# Mutating a minibinder against a DUF4166 protein

The target was a DUF4166 domain-containing protein from Rhodanobacteraceae, possibly just one domain of it.

Target sequence: MRASGPQPERADDSGGTRSAPPLWPRLLDPAALAALPPRVRRLHCDARPCRHAGTVTVERGSGRAARLAAALLRLPPAGTHALQVEIAAEAHGERWSRRFGAVPLASRLAVRDGRLIERIGIATLGFRLTAAADGLRWQAESLSIGGIALPRRGFDVAAFEYERAGRYRFEVTVRVAPFGLLIAYAGSLDVD

Starting binder: PSAFARFFSRLARRLRRDGDFESRFLRRVRRAFSEFGDDPGYERFLRLFRRNPLAALAALAAS

In silico complex, binder last:
Amino acid sequence: MRASGPQPERADDSGGTRSAPPLWPRLLDPAALAALPPRVRRLHCDARPCRHAGTVTVERGSGRAARLAAALLRLPPAGTHALQVEIAAEAHGERWSRRFGAVPLASRLAVRDGRLIERIGIATLGFRLTAAADGLRWQAESLSIGGIALPRRGFDVAAFEYERAGRYRFEVTVRVAPFGLLIAYAGSLDVD
Amino acid sequence: PSAFARFFSRLARRLRRDGDFESRFLRRVRRAFSEFGDDPGYERFLRLFRRNPLAALAALAAS
Repeated sequence: MRASGPQPERADDSGGTRSAPPLWPRLLDPAALAALPPRVRRLHCDARPCRHAGTVTVERGSGRAARLAAALLRLPPAGTHALQVEIAAEAHGERWSRRFGAVPLASRLAVRDGRLIERIGIATLGFRLTAAADGLRWQAESLSIGGIALPRRGFDVAAFEYERAGRYRFEVTVRVAPFGLLIAYAGSLDVD
Repeated sequence: PSAFARFFSRLARRLRRDGDFESRFLRRVRRAFSEFGDDPGYERFLRLFRRNPLAALAALAAS
């Protein structure tokens, strides 16, 4: 009955359109995505482009070399800022355009060999991601400046994204030996 | 040599071979010194950098 008589199967227009798969499903399997808190999952999996607003508090390392290194890398200044985030799809990943008050910080995200690659200015990081019911953790496995890798024991860059009190929240720390802490920031975004 | 010595040696080599990268790097260093109100510090860095990029990078990291 069905094989001989049905109307022409409706063409699936999504099958006829070439588009790159979204970034985050290429990094995390479906069970890992489903385990994330809802607002963390929405920020990463909702349609692009998107915009989110919130607040962020930035701390900078206190030593002169650390402050010079952070300025060299154009990291945002210390203080509490309004935060704006725009996320746009690209052919091979995403662009995240952040504004810490008036100060921009943009990065491009891609996948290489199952790892998240983030390019920010002259820095490139490779991250391992861990998704769980309490949130999404990023742990840097590589850092290069101007295409030149730092030794693995020369840095500790980590991020944690979670949900608390009905809000999406994040914490980021960047430590680079011998400077110690370069920057730490934490905040929230309005993610529906 | 230390892991930082190897890193700075490789960075110095790239700076010598890639003028566009050198320009971007020096602009970032100048901006960093300007943020501290230390334009004389940048001029001292630049004079050393012109003679010996590796020594200048090492001095920057030690400040």

All structures and outcomes here were computed, with each mutation's effect inferred from how a structure prediction model rated the interface, and nothing was measured.

## A5Y, L11F and R28M

In the binder's first helix, Ala5 had no steady target contact and Leu11 rested on the target's Ile148. Arg28, in the second helix, hydrogen-bonded to the backbone of target Leu72 and touched Ile122 and Arg74.

The modelled interaction got stronger, and this variant became the working design. Tyr5 made no steady contact, Phe11 lay against Ile145, and Met28 kept Leu72 and Ile122. Removing a positive charge beside Arg74 while keeping nonpolar contact may have helped, though no mutation was tested alone.

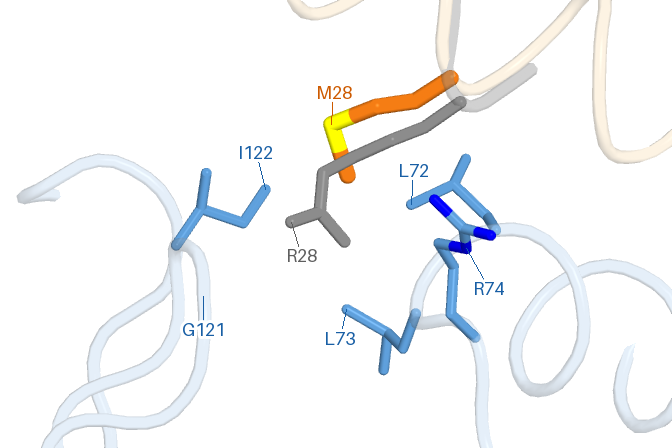
R28M near target Leu72, Arg74 and Ile122, with the old side chain gray, the new one orange and target residues blue. Dashes in these pictures mark polar contacts in a single prediction; the text counts only contacts that most of the models share.

## F4I, F7L and A32G

Binder Phe4 touched the target's Leu150, Pro151, Gly154, Ala177 and Pro178, while Phe7 covered Ile145 and Ile148 through Leu150. Binder Ala32 sat against Ala71 and Leu72.

The calculation strongly disfavored this variant and could not place it confidently. Leucine may have covered too little of Phe7's patch, or glycine may have loosened the second helix.

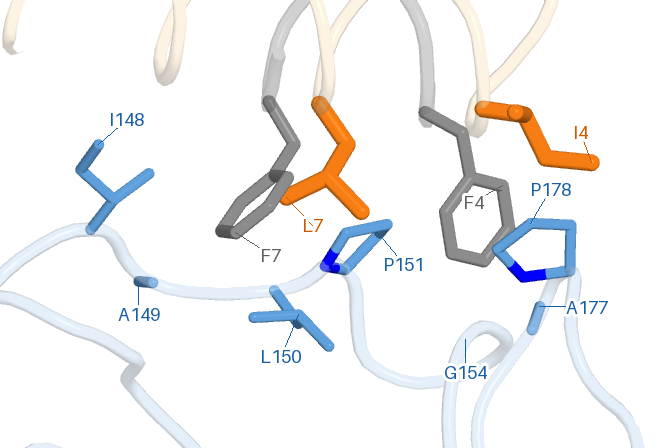
F7L and F4I near target Ile148, Leu150, Pro151 and Pro178.

## A3M, F11W and M28N

Binder Ala3 touched target Pro151, Phe11 touched Ile145, and Met28 lay on Leu72 and Ile122.

The result was far inferior by the score. Met3 kept Pro151, and Trp11 reached Ile148 and hydrogen-bonded to the Ile145 backbone. Asn28 traded its nonpolar contacts for a hydrogen bond to Arg74, while Ala32 lost Ala71. The new polar bonds probably could not repay the lost packing.

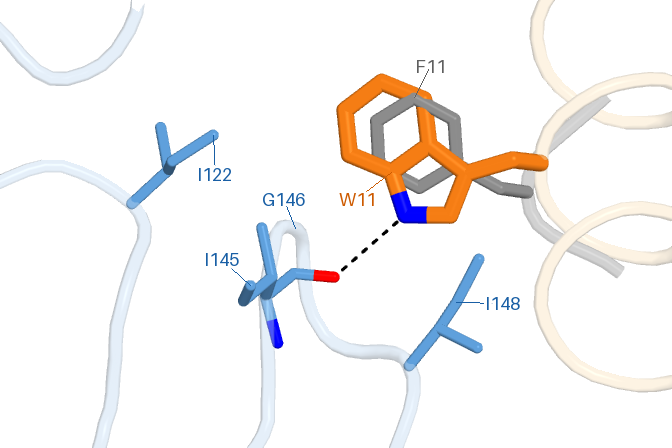
F11W near target Ile122, Ile145 and Ile148.

## F21Y, M28L and F36V

Along the binder's second helix, Phe21 met target Gly146, Met28 met Leu72 and Ile122, and Phe36 met Arg67 and Leu68.

These mutations together were expected to reduce affinity. Tyr21 added a hydrogen bond to the Gly146 backbone, Val36 kept its neighbors, and binder Glu35 gained Ala71. However, Leu28 lost Leu72 and Phe11 lost Ile145, which may have outweighed the gains.

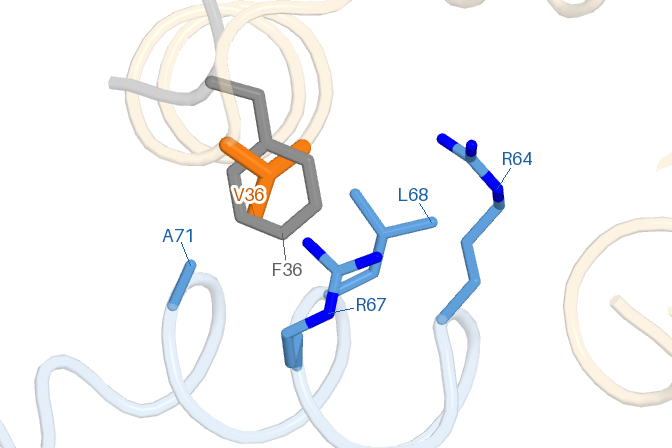
F36V near target Arg64, Arg67, Leu68 and Ala71.

## F36L

This variant changed only binder Phe36, which lay against Arg67 and Leu68 on a target helix.

The calculation favored it, and it became the working design. Leu36 touched the same residues, so the contacts did not explain the gain. A smaller, flexible hydrophobic side chain may simply have fitted better.

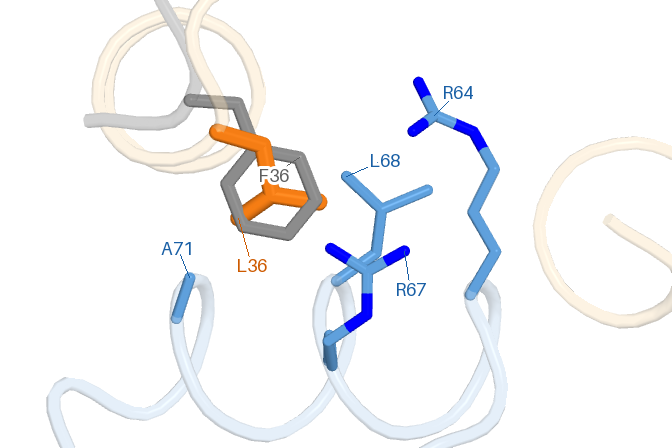
F36L near target Arg64, Arg67, Leu68 and Ala71.

## R31K and A61N

Binder Arg31 leaned on target Arg74 despite their like charges. Ala61, in the fourth helix, rested on target Phe179.

The modelled interaction got much weaker. Lys31 only grazed Arg74, and Asn61 only brushed Ala65, Pro178 and Phe179. Lysine lacks the flat end that lets arginines stack, and polar asparagine suits a hydrophobic patch poorly, so either could have been responsible.

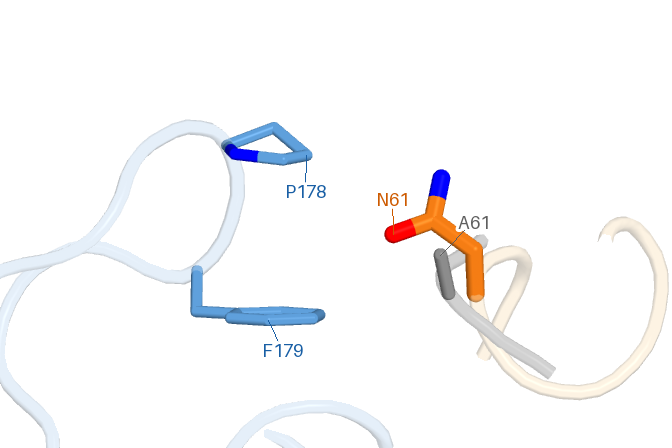
A61N near target Pro178 and Phe179.

## A32F, L60F and A61F

Three binder residues became phenylalanine: Ala32 against target Ala71 and Leu72, Leu60 loosely beside Ala65 and Leu68, and Ala61 against Phe179.

This variant scored as far inferior, with no reliable binding arrangement. The alanines already touched the target, so large rings there probably had too little room.

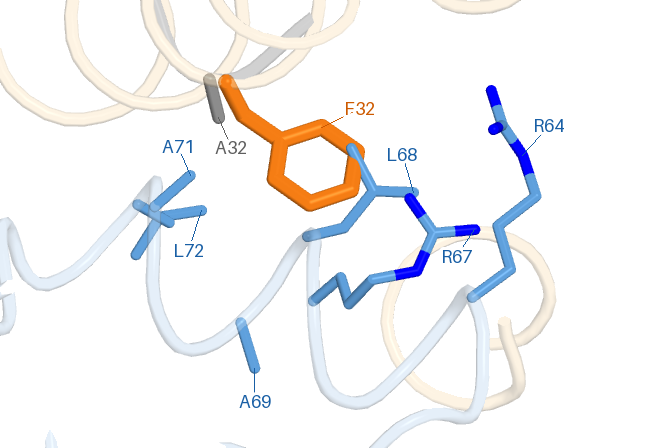
A32F, laid onto the earlier design's pose, near target Leu68, Ala71 and Leu72.

## R14F and R24V

Binder Arg14 hydrogen-bonded to the backbone of Gly146 in a target loop, while Arg24 skimmed Gly121 and Ile122.

Affinity was predicted to fall sharply, and the model found no convincing placement. Phenylalanine's side chain cannot donate a hydrogen bond, a plausible cause, although valine's poor helix-forming tendency could also have contributed.

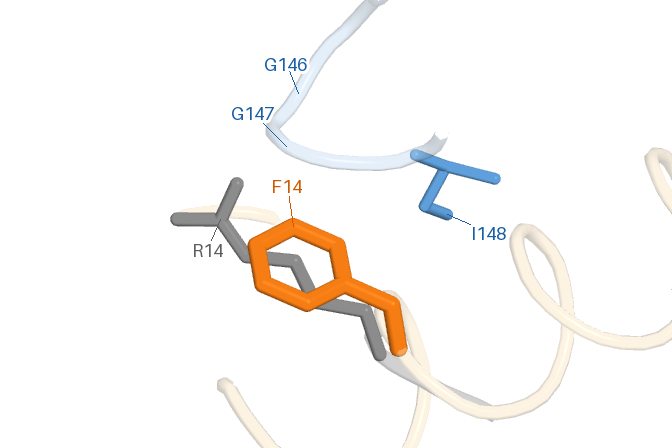
R14F near target Gly146, Gly147 and Ile148.

## F7W, E35V and S63F

Binder Phe7 covered the target's Ile145 and Ile148 through Leu150, and Glu35 touched Ala71. The terminal Ser63 had only glancing contact with Arg64, Ala65 and Leu68.

The calculation disfavored the combination. Trp7 hydrogen-bonded to the Ile148 backbone but lost Ala149, and Val35 kept Ala71. Phe63 settled onto Arg64 and Leu68, and binder Leu60 gained Leu68. Meanwhile, binder Asp38 lost its salt bridge to Arg64, and Phe11 lost Ile148, which it had touched in the working design. The added bulk seemed to displace useful contacts.

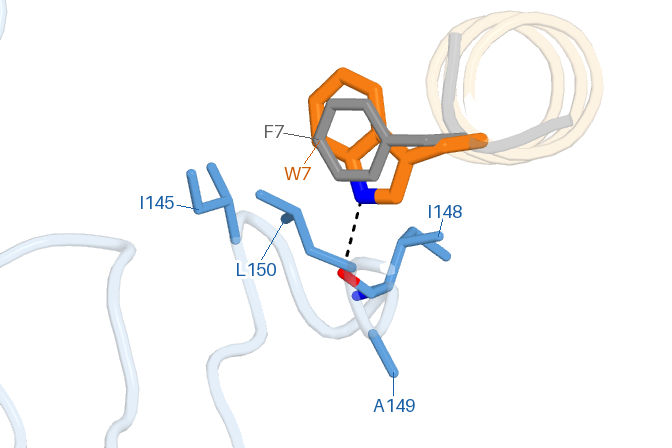
F7W near target Ile145, Ile148, Ala149 and Leu150.

## R24K

Binder Arg24, in light contact with target Gly121 and Ile122, became lysine.

The modelled interaction was essentially unchanged, and the working design kept arginine. Lys24 just brushed Ile122, consistent with a peripheral position that tolerated either positive side chain.

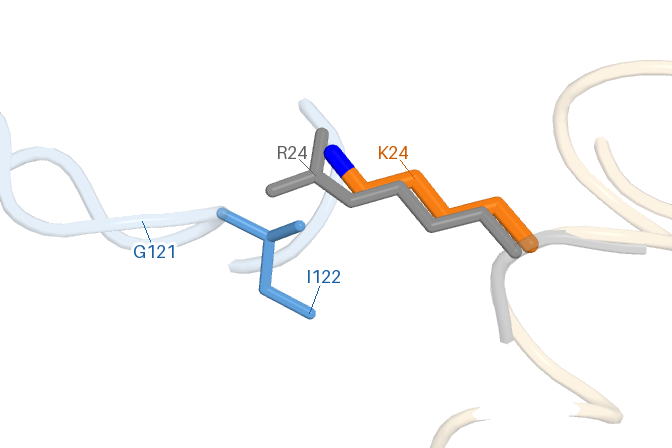
R24K near target Gly121 and Ile122.

## F4T, R31N and E35P

Binder Phe4 touched the target's Pro151, Gly154, Ala177 and Pro178. Arg31 lay against Arg74, and Glu35 against Ala71.

This variant was heavily disfavored and yielded no trustworthy complex. Proline may have disrupted the second helix, though the shorter, polar residues at positions 4 and 31 could have shared the blame.

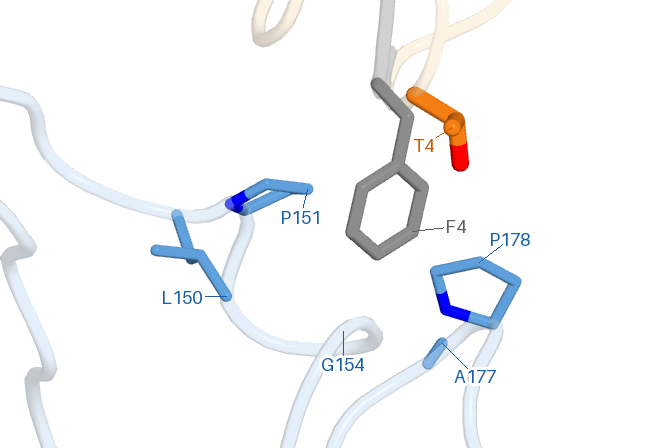
F4T near target Pro151, Gly154, Ala177 and Pro178.

## F4V, R10M and R14G

All three mutations fell in the binder's first helix, where Phe4 lay between target Pro151 and Pro178, Arg10 rested on Ile148, and Arg14 bonded to Gly146.

A large drop in affinity was predicted. Val4 retained only Pro178, Met10 kept Ile148, and Gly14 had no steady contact. Glycine both removed the hydrogen bond and probably destabilized the helix, making it a likely suspect.

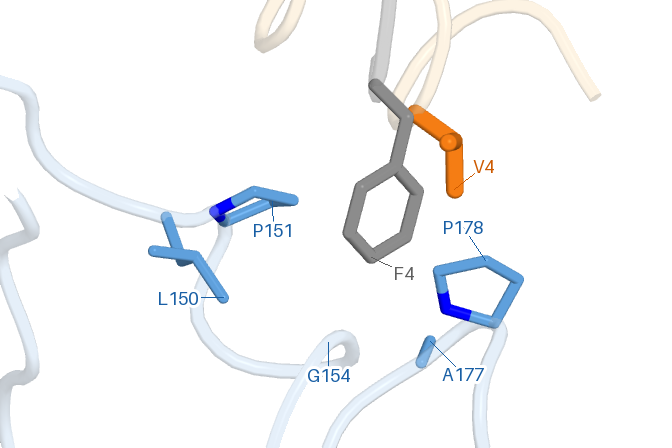
F4V, made alongside R10M and R14G, near target Pro151, Ala177 and Pro178.

## F4V

Here valine alone replaced binder Phe4, the ring touching target Pro151, Gly154, Ala177 and Pro178.

The score hardly moved, and the mutation was not kept. Val4 made no steady target contact, so the ring appeared dispensable despite its reach. This pointed to R10M, R14G or the combination as the source of the previous variant's drop.

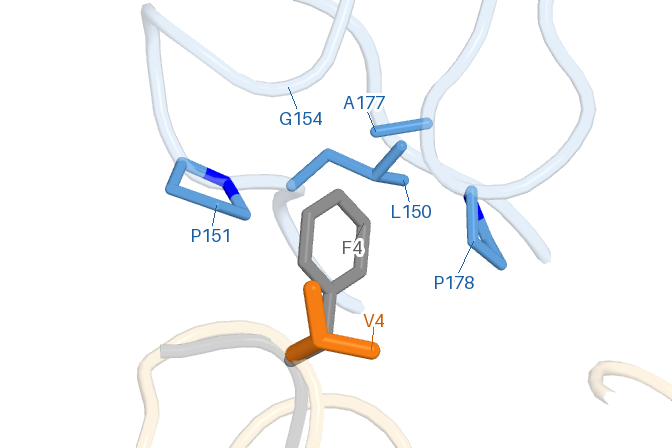
F4V near target Pro151, Gly154, Ala177 and Pro178.

## F4I and L60I

Isoleucine replaced both binder Phe4, beside target Pro151 and Pro178, and binder Leu60, which only skirted Ala65 and Leu68.

The pair was expected to enhance affinity and entered the working design. Ile4 touched Pro151 and Ala177, and Ile60 sat firmly against Leu68. Closer hydrophobic contact at position 60 may have helped, but the two effects were not separated.

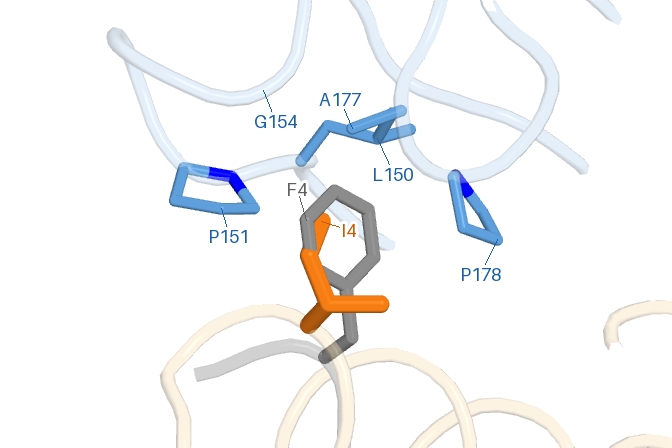
F4I near target Pro151, Ala177 and Pro178.

## R14K

Binder Arg14, the hydrogen-bond donor to the target's Gly146 backbone, became lysine.

The calculation had no real preference, so arginine stayed. Lys14 made the same bond, suggesting that a long donor mattered more than arginine itself.

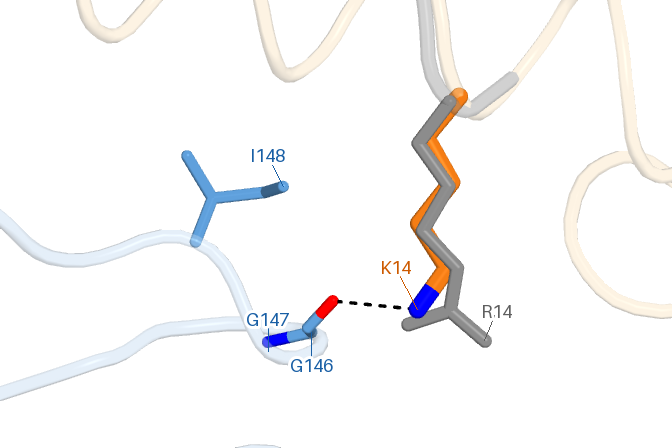
R14K near target Gly146, Gly147 and Ile148.

## The final design

The best design carried F4I, A5Y, L11F, R28M, F36L and L60I. It was far superior to the start by the score, and its interface was predicted with confidence.

Final binder: PSAIYRFFSRFARRLRRDGDFESRFLRMVRRAFSELGDDPGYERFLRLFRRNPLAALAAIAAS

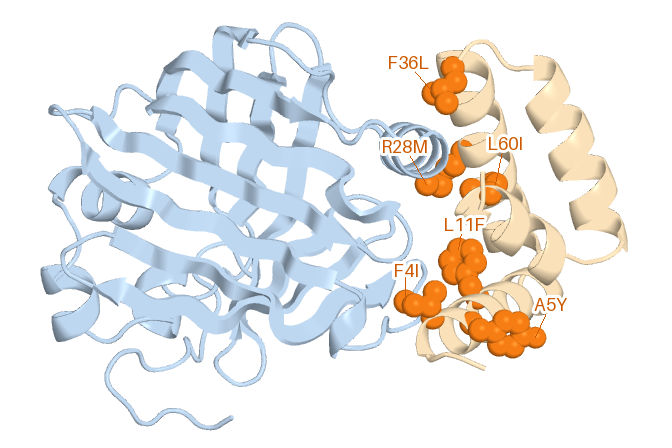
The final complex, with the target pale blue, the binder pale orange and side chains that differ from the start as orange spheres.

## What this target wants

The predictions favored hydrophobic cover over two neighboring surfaces. On the target's Ile145 to Pro151 stretch, that meant binder Phe7 and Phe11, with a long hydrogen-bond donor, arginine or lysine, at position 14 reaching Gly146. Position 4 did not need a ring, and isoleucine served there.

On the target helix bearing Leu68, Ala71 and Leu72, the favored design used medium-sized nonpolar residues, Met28, Leu36 and Ile60, with leucine at 36 the only gain shown in isolation. Binder Phe25, Val29 and Phe33 added packing but were never varied. Small alanines remained at 32 and at 61, against target Phe179. The design also kept Asp38 paired with target Arg64, and Arg31 against Arg74.

The calculations argued against glycine or proline in the contact helices, large rings in place of those alanines, short polar residues on hydrophobic patches, and new hydrogen bonds gained at the expense of packing. These warnings all came from combined mutations, so they are firmer as patterns than as verdicts on any one residue.